Engineer: The target is a DUF3906 family protein: MKFYKVTSEGIWTTIKVIAANSEYEAIGYFVMENQKEGNELEEISVQTMEPNEKIEWECIGFPVYKTVEEIYKKKESKSIPCIVVGLLEN
The starting antibody Fv is: VH: QVQLVQSGAEVKKPGASVKVSCKASGYTFTNYNMHWVRQAPGQGLEWMGYISPKTGKAKYNEKFKGKATMTSDTSASTAYMELSSLRSDDTAVYYCARGPRGSFGLGYWGQGTTVTVSS VL: DIVMTQSPSTLSASVGDRVTITCKASQSISKYVAWYQQKPGKAPKLLISDASTLQSGVPSRFSGSGSGTEFTLTISSLQPDDFATYFCQQTLGSPLTFGQGTKLEIK
Where do they meet?

Analyst: Structures and outcomes here are computed rather than measured. I number the antibody's heavy chain (HC) and light chain (LC) sequentially. The site centres on target Ile11 and Trp12, surrounded by HC His35, Trp47, Tyr50, Phe104 and Leu106, and LC Thr91 and Leu96. Its polar rim includes target Glu9, Glu37, Asn39, Glu40, Glu42 and Asn90.

Engineer: Would you keep or drop a variant with asparagine in place of HC Arg101 and phenylalanine in place of HC Gly105?

Analyst: Drop it; predicted binding suffers badly. HC Arg101 grazes target Glu56, Leu88 and Glu89, and HC Gly105 lies beside target Trp12. The variant cannot be placed reliably, so crowding by the new ring is only a possibility.

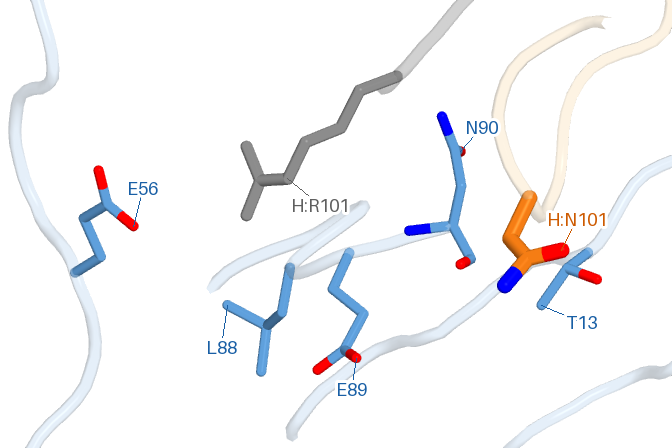
Asparagine (orange) in place of HC Arg101 (gray), overlaid on the earlier pose, with target Glu56, Leu88 and Glu89 in blue. In every panel, a dashed line is a polar contact in that particular model; the description keeps to bonds found in a majority of the models.

Engineer: Sort this as stronger, weaker or unchanged: isoleucine in place of both HC Arg101 and LC Leu92, and asparagine in place of LC Ser94.

Analyst: Predicted weaker. Originally LC Leu92 rests on target Gly38, and the LC Ser94 backbone hydrogen-bonds to target Glu40. The new contacts are uncertain, though removing arginine near acidic residues may contribute.

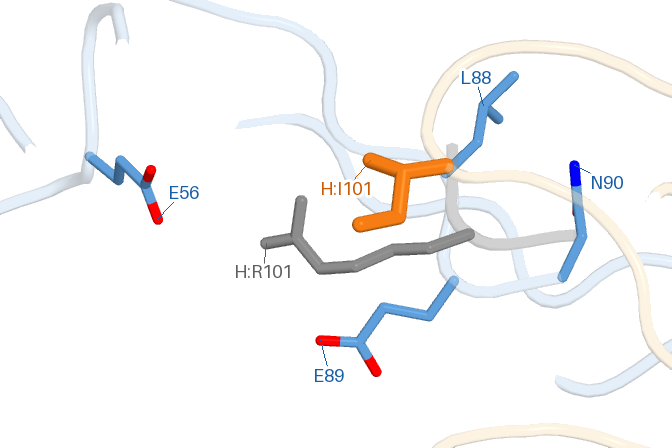
Isoleucine in place of HC Arg101, with target Glu56, Leu88 and Glu89.

Engineer: How's binding affected by phenylalanine in place of HC Tyr32, histidine in place of HC Asn33 and tryptophan in place of LC Leu96?

Analyst: Very negatively, in the prediction. HC Tyr32 meets target Asn90, HC Asn33 hydrogen-bonds to the target backbone at Gly10 and Ile11, and LC Leu96 contacts target Ile11 and Trp12. No dependable pose emerges afterwards; larger rings may not fit this centre.

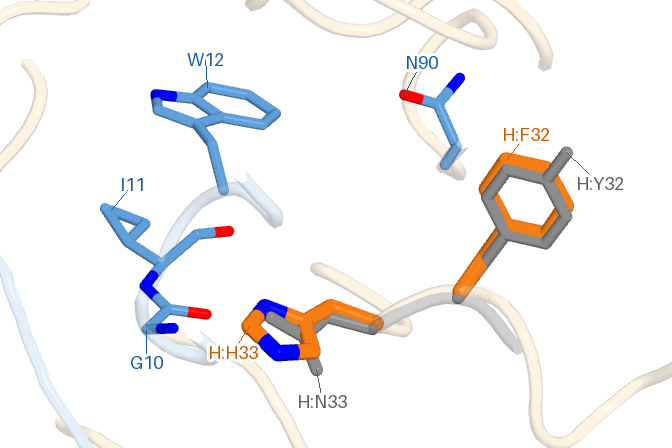
Histidine in place of HC Asn33 and phenylalanine in place of HC Tyr32, overlaid on the earlier pose, with target Gly10, Ile11 and Asn90.

Engineer: With tyrosine in place of LC Leu92 and tryptophan in place of LC Leu96, is the variant predicted to bind better?

Analyst: No, predicted far worse. Where the rings settle is unclear. Both variants with LC Trp96 fare badly, hinting at crowding against target Ile11 and Trp12, but neither isolates it.

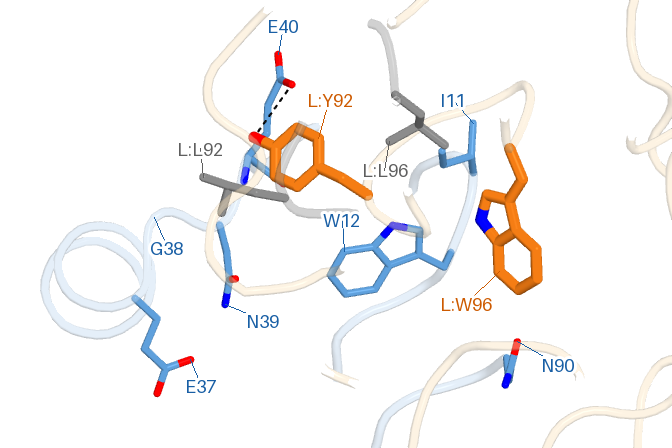
Tyrosine in place of LC Leu92 and tryptophan in place of LC Leu96, with target Ile11, Trp12 and Gly38.

Engineer: Categorise the effect on affinity of serine in place of HC Phe104 and phenylalanine in place of HC Gly105.

Analyst: Strongly affinity-reducing, as modelled. The ring lying against target Trp12 effectively moves one position along, replacing a flexible glycine. That could distort the loop, but there is no trustworthy pose to confirm it.

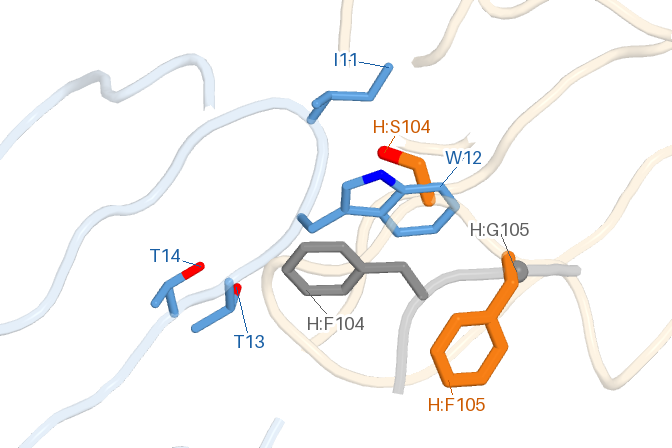
Serine in place of HC Phe104 and phenylalanine in place of HC Gly105, overlaid on the earlier pose, with target Ile11 and Trp12.

Engineer: Keep or drop phenylalanine in place of HC Tyr50, glutamine in place of HC Arg101 and asparagine in place of HC Gly102?

Analyst: Drop it; predicted binding suffers. Phenylalanine lacks the hydroxyl that bonds to the target Ile11 backbone, glutamine removes a charge, and asparagine adds bulk near target Asn90. With the new arrangement unresolved, I cannot separate these effects.

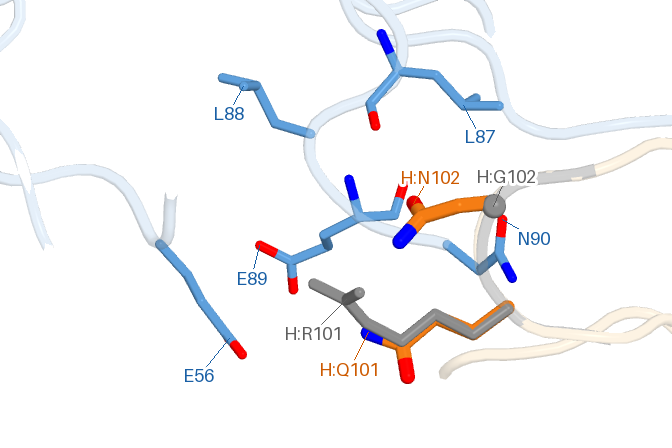
Glutamine in place of HC Arg101 and asparagine in place of HC Gly102, overlaid on the earlier pose, with target Glu56, Glu89 and Asn90.

Engineer: Stronger, weaker or unchanged: threonine in place of HC Ser103 and aspartate in place of HC Phe104?

Analyst: Predicted weaker, so the starting design remains the current lead. HC Ser103 only skims target Asn90, while HC Phe104 covers target Trp12. The variant's placement is uncertain, but aspartate plausibly suits neither that ring nor the acidic rim.

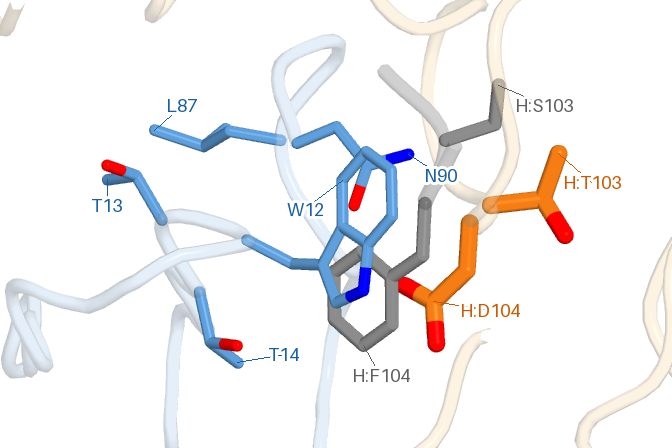
Aspartate in place of HC Phe104 and threonine in place of HC Ser103, with target Trp12 and Asn90.

Engineer: How's binding affected by lysine in place of HC Phe104 and serine in place of LC Gly93?

Analyst: Positively, by prediction; this becomes the current lead. Lysine still lies against target Trp12 and adds a hydrogen bond to target Asn39, consistent with its long hydrocarbon stem and charged tip. LC position 93 stays marginal to target Glu40. HC Gly102 and Ser103 gain backbone bonds with target Glu89, although some packing on target Trp12, Glu37 and Gly38 is lost elsewhere. Neither mutation is tested alone.

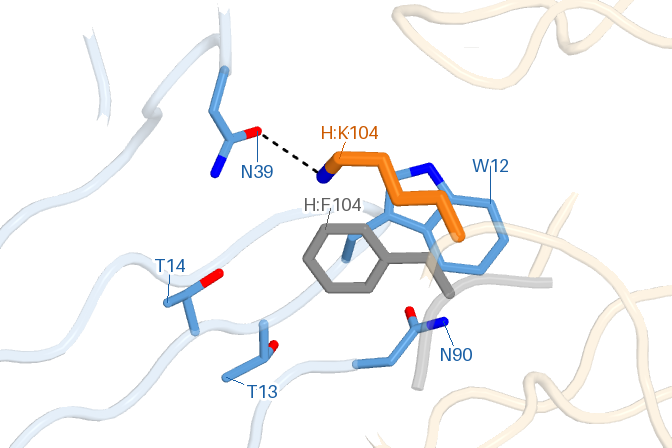
Lysine in place of HC Phe104, with target Trp12 and Asn39.

Engineer: Is binding predicted to be better with alanine in place of HC Gly99, glycine in place of HC Ser103 and tyrosine in place of LC Ser30?

Analyst: Yes, predicted better, and all three carry forward. Alanine's methyl turns glancing contact with target Trp12 and Asn90 into packing. Tyrosine trades serine's bond to the target Glu37 backbone for broader contact with target Glu37 and Gly38. HC position 103 keeps its backbone bond to target Glu89, while HC Gly102 loses its own. Closer packing may explain the joint gain.

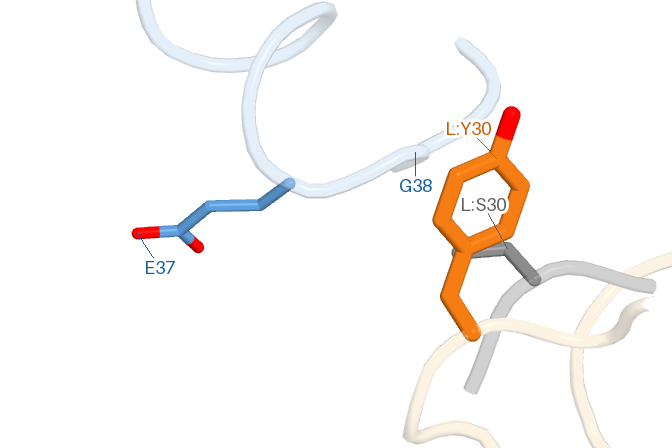
Tyrosine in place of LC Ser30, with target Glu37 and Gly38.

Engineer: Categorise aspartate in place of HC Leu106, asparagine in place of LC Leu92 and arginine in place of LC Ser93.

Analyst: Predicted to be strongly affinity-reducing. Asparagine loses leucine's packing against target Glu40, and arginine forms no salt bridge there. Aspartate, like the leucine it replaces, only brushes target Trp12, but a charge in those nonpolar surroundings may be costly. New hydrogen bonds to target Asn39 and Trp57 elsewhere do not compensate.

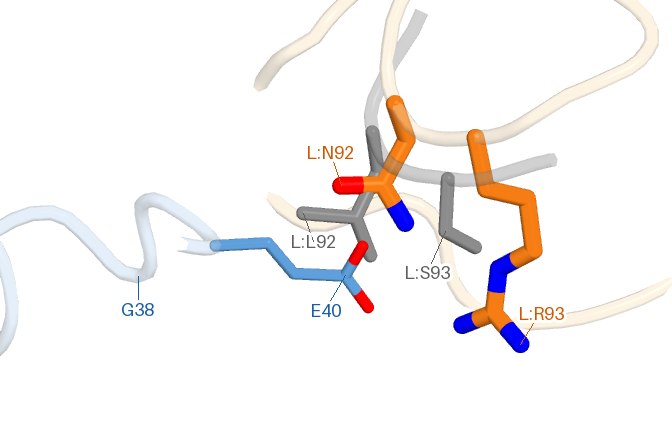
Asparagine in place of LC Leu92 and arginine in place of LC Ser93, with target Gly38 and Glu40.

Engineer: Keep or drop serine in place of HC Phe29 and leucine in place of HC Gly107?

Analyst: Keep it as the current lead; predicted binding improves. Leucine reaches target Asn90, where glycine has no steady contact. HC position 29 stays off the interface, so contacts cannot explain its part. HC Arg101 takes over the target Glu9 salt bridge from HC Lys54 and meets target Thr13, while HC Pro100 settles on target Leu88. This apparent loop shift may outweigh HC Tyr50 losing its hydrogen bond and HC Tyr32 leaving target Asn90.

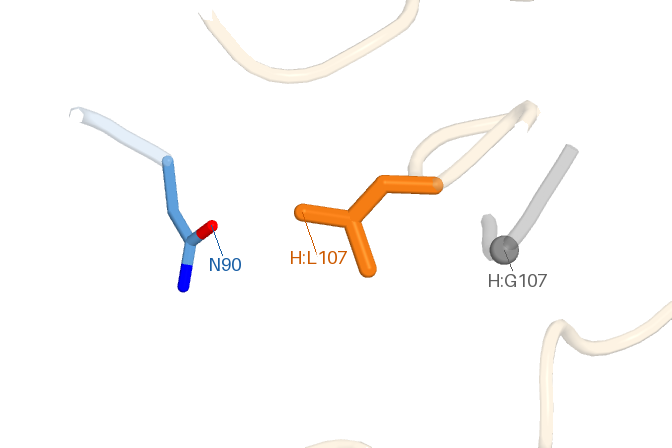
Leucine in place of HC Gly107, with target Asn90.

Engineer: Stronger, weaker or unchanged: aspartate in place of HC Gly102 and phenylalanine in place of LC Tyr32?

Analyst: Much weaker, as computed. Glycine pairs with the target Thr13 backbone, whereas aspartate sits near target Glu89, probably repelling it. Phenylalanine preserves packing along target Glu37 to Asn39 but loses the hydrogen bond to that backbone. The HC Arg101 salt bridge also disappears.

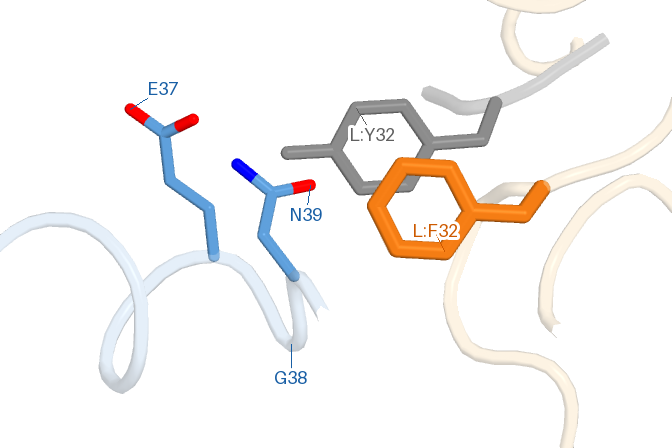
Phenylalanine in place of LC Tyr32, with target Glu37, Gly38 and Asn39.

Engineer: How's binding affected by glycine in place of HC Tyr50 and asparagine in place of HC Leu106?

Analyst: Very negatively, by prediction. In the current lead these residues cover target Ile11 and Trp12, respectively. The variant has no reliable pose, but stripping nonpolar surface from the centre is a likely cause.

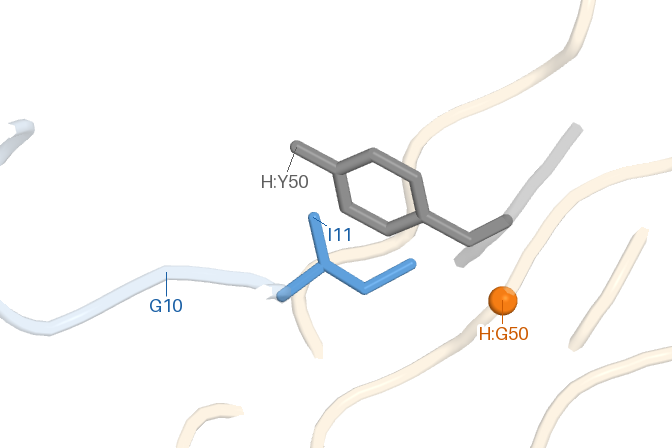
Glycine in place of HC Tyr50, with target Gly10 and Ile11.

Engineer: Is binding predicted to be better with leucine in place of HC Ala99, tyrosine in place of HC Gly102 and phenylalanine in place of LC Tyr30?

Analyst: No, predicted worse. Leucine retains target Trp12 and adds target Asn90. The new tyrosine bonds to the target Gly86 backbone and rests on target Leu87 and Glu89, replacing glycine's pairing with target Thr13. Phenylalanine retains only target Gly38. HC Arg101 loses its salt bridge and HC His35 leaves target Trp12, suggesting that added bulk displaces more useful contacts.

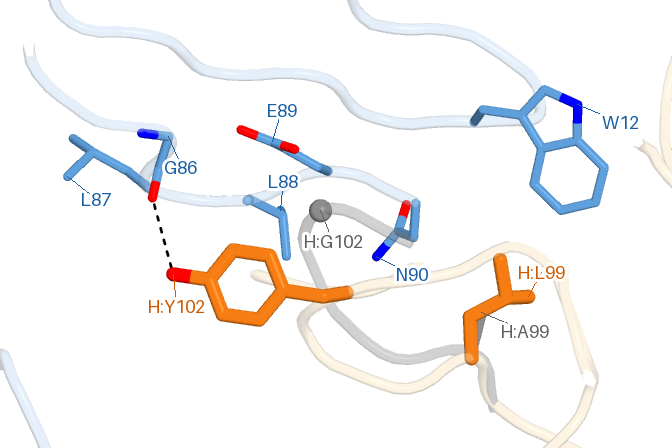
Tyrosine in place of HC Gly102 and leucine in place of HC Ala99, with the old binder overlaid on the new pose near target Trp12, Leu87 and Glu89.

Engineer: Categorise lysine in place of HC Arg101 and asparagine in place of LC Tyr30.

Analyst: Strongly affinity-reducing, in the prediction. Arginine bridges to target Glu9 and lies across target Thr13 and Ile15; lysine instead engages target Glu56 and Leu88. HC Gly102 and Gly103 lose their backbone bonds to target Thr13. Asparagine swaps tyrosine's packing for a bond to the target Glu37 backbone. Charge alone may not hold the loop, though either mutation could be responsible.

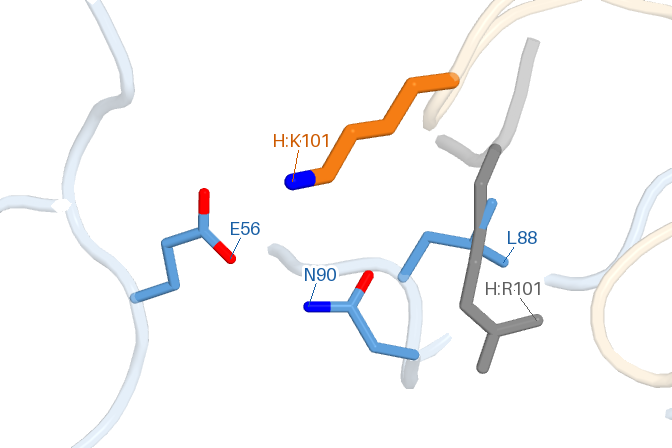
Lysine in place of HC Arg101, with the old binder overlaid on the new pose near target Glu56 and Leu88.

Engineer: Which design comes out best overall?

Analyst: The one carrying HC Ser29, Ala99, Gly103, Lys104 and Leu107, with LC Tyr30 and Ser93. It is predicted to bind far better than the start, with a confidently modelled interface: VH: QVQLVQSGAEVKKPGASVKVSCKASGYTSTNYNMHWVRQAPGQGLEWMGYISPKTGKAKYNEKFKGKATMTSDTSASTAYMELSSLRSDDTAVYYCARAPRGGKGLLYWGQGTTVTVSS VL: DIVMTQSPSTLSASVGDRVTITCKASQSIYKYVAWYQQKPGKAPKLLISDASTLQSGVPSRFSGSGSGTEFTLTISSLQPDDFATYFCQQTLSSPLTFGQGTKLEIK

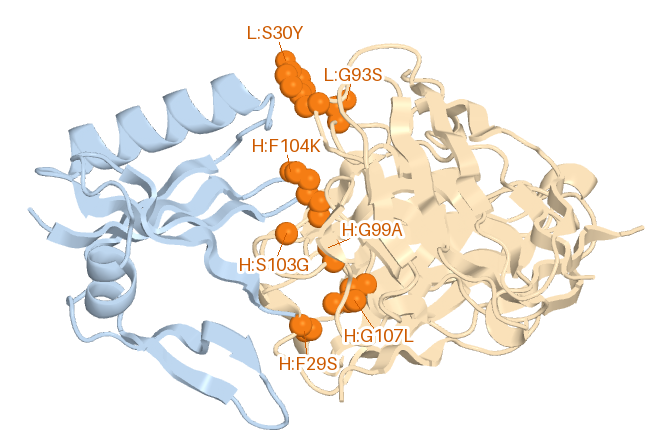
The final complex, target pale blue and binder pale orange, with side chains that differ from the start as orange spheres.

Engineer: What does this target want from a binder?

Analyst: The mutations come in groups, so individual preferences are inferences. The predictions favor aromatic and nonpolar cover for target Ile11 and Trp12, from HC His35, Trp47, Tyr50, Ala99 and Leu106 and LC Leu96, with HC Asn33 bonding to the adjacent backbone. They favor long, positive side chains at the rim: HC Arg101, Lys59 and Lys104 for target Glu9, Glu42 and Asn39. Glycines at HC 102 and 103 pair with target Thr13, HC Leu107 meets target Asn90, and tyrosines at LC 30 and 32 cover target Glu37 to Asn39. The predictions disfavor aspartate at HC 102, 104 or 106, bulky rings at HC 102, HC 105 or LC 96, and replacing HC Arg101.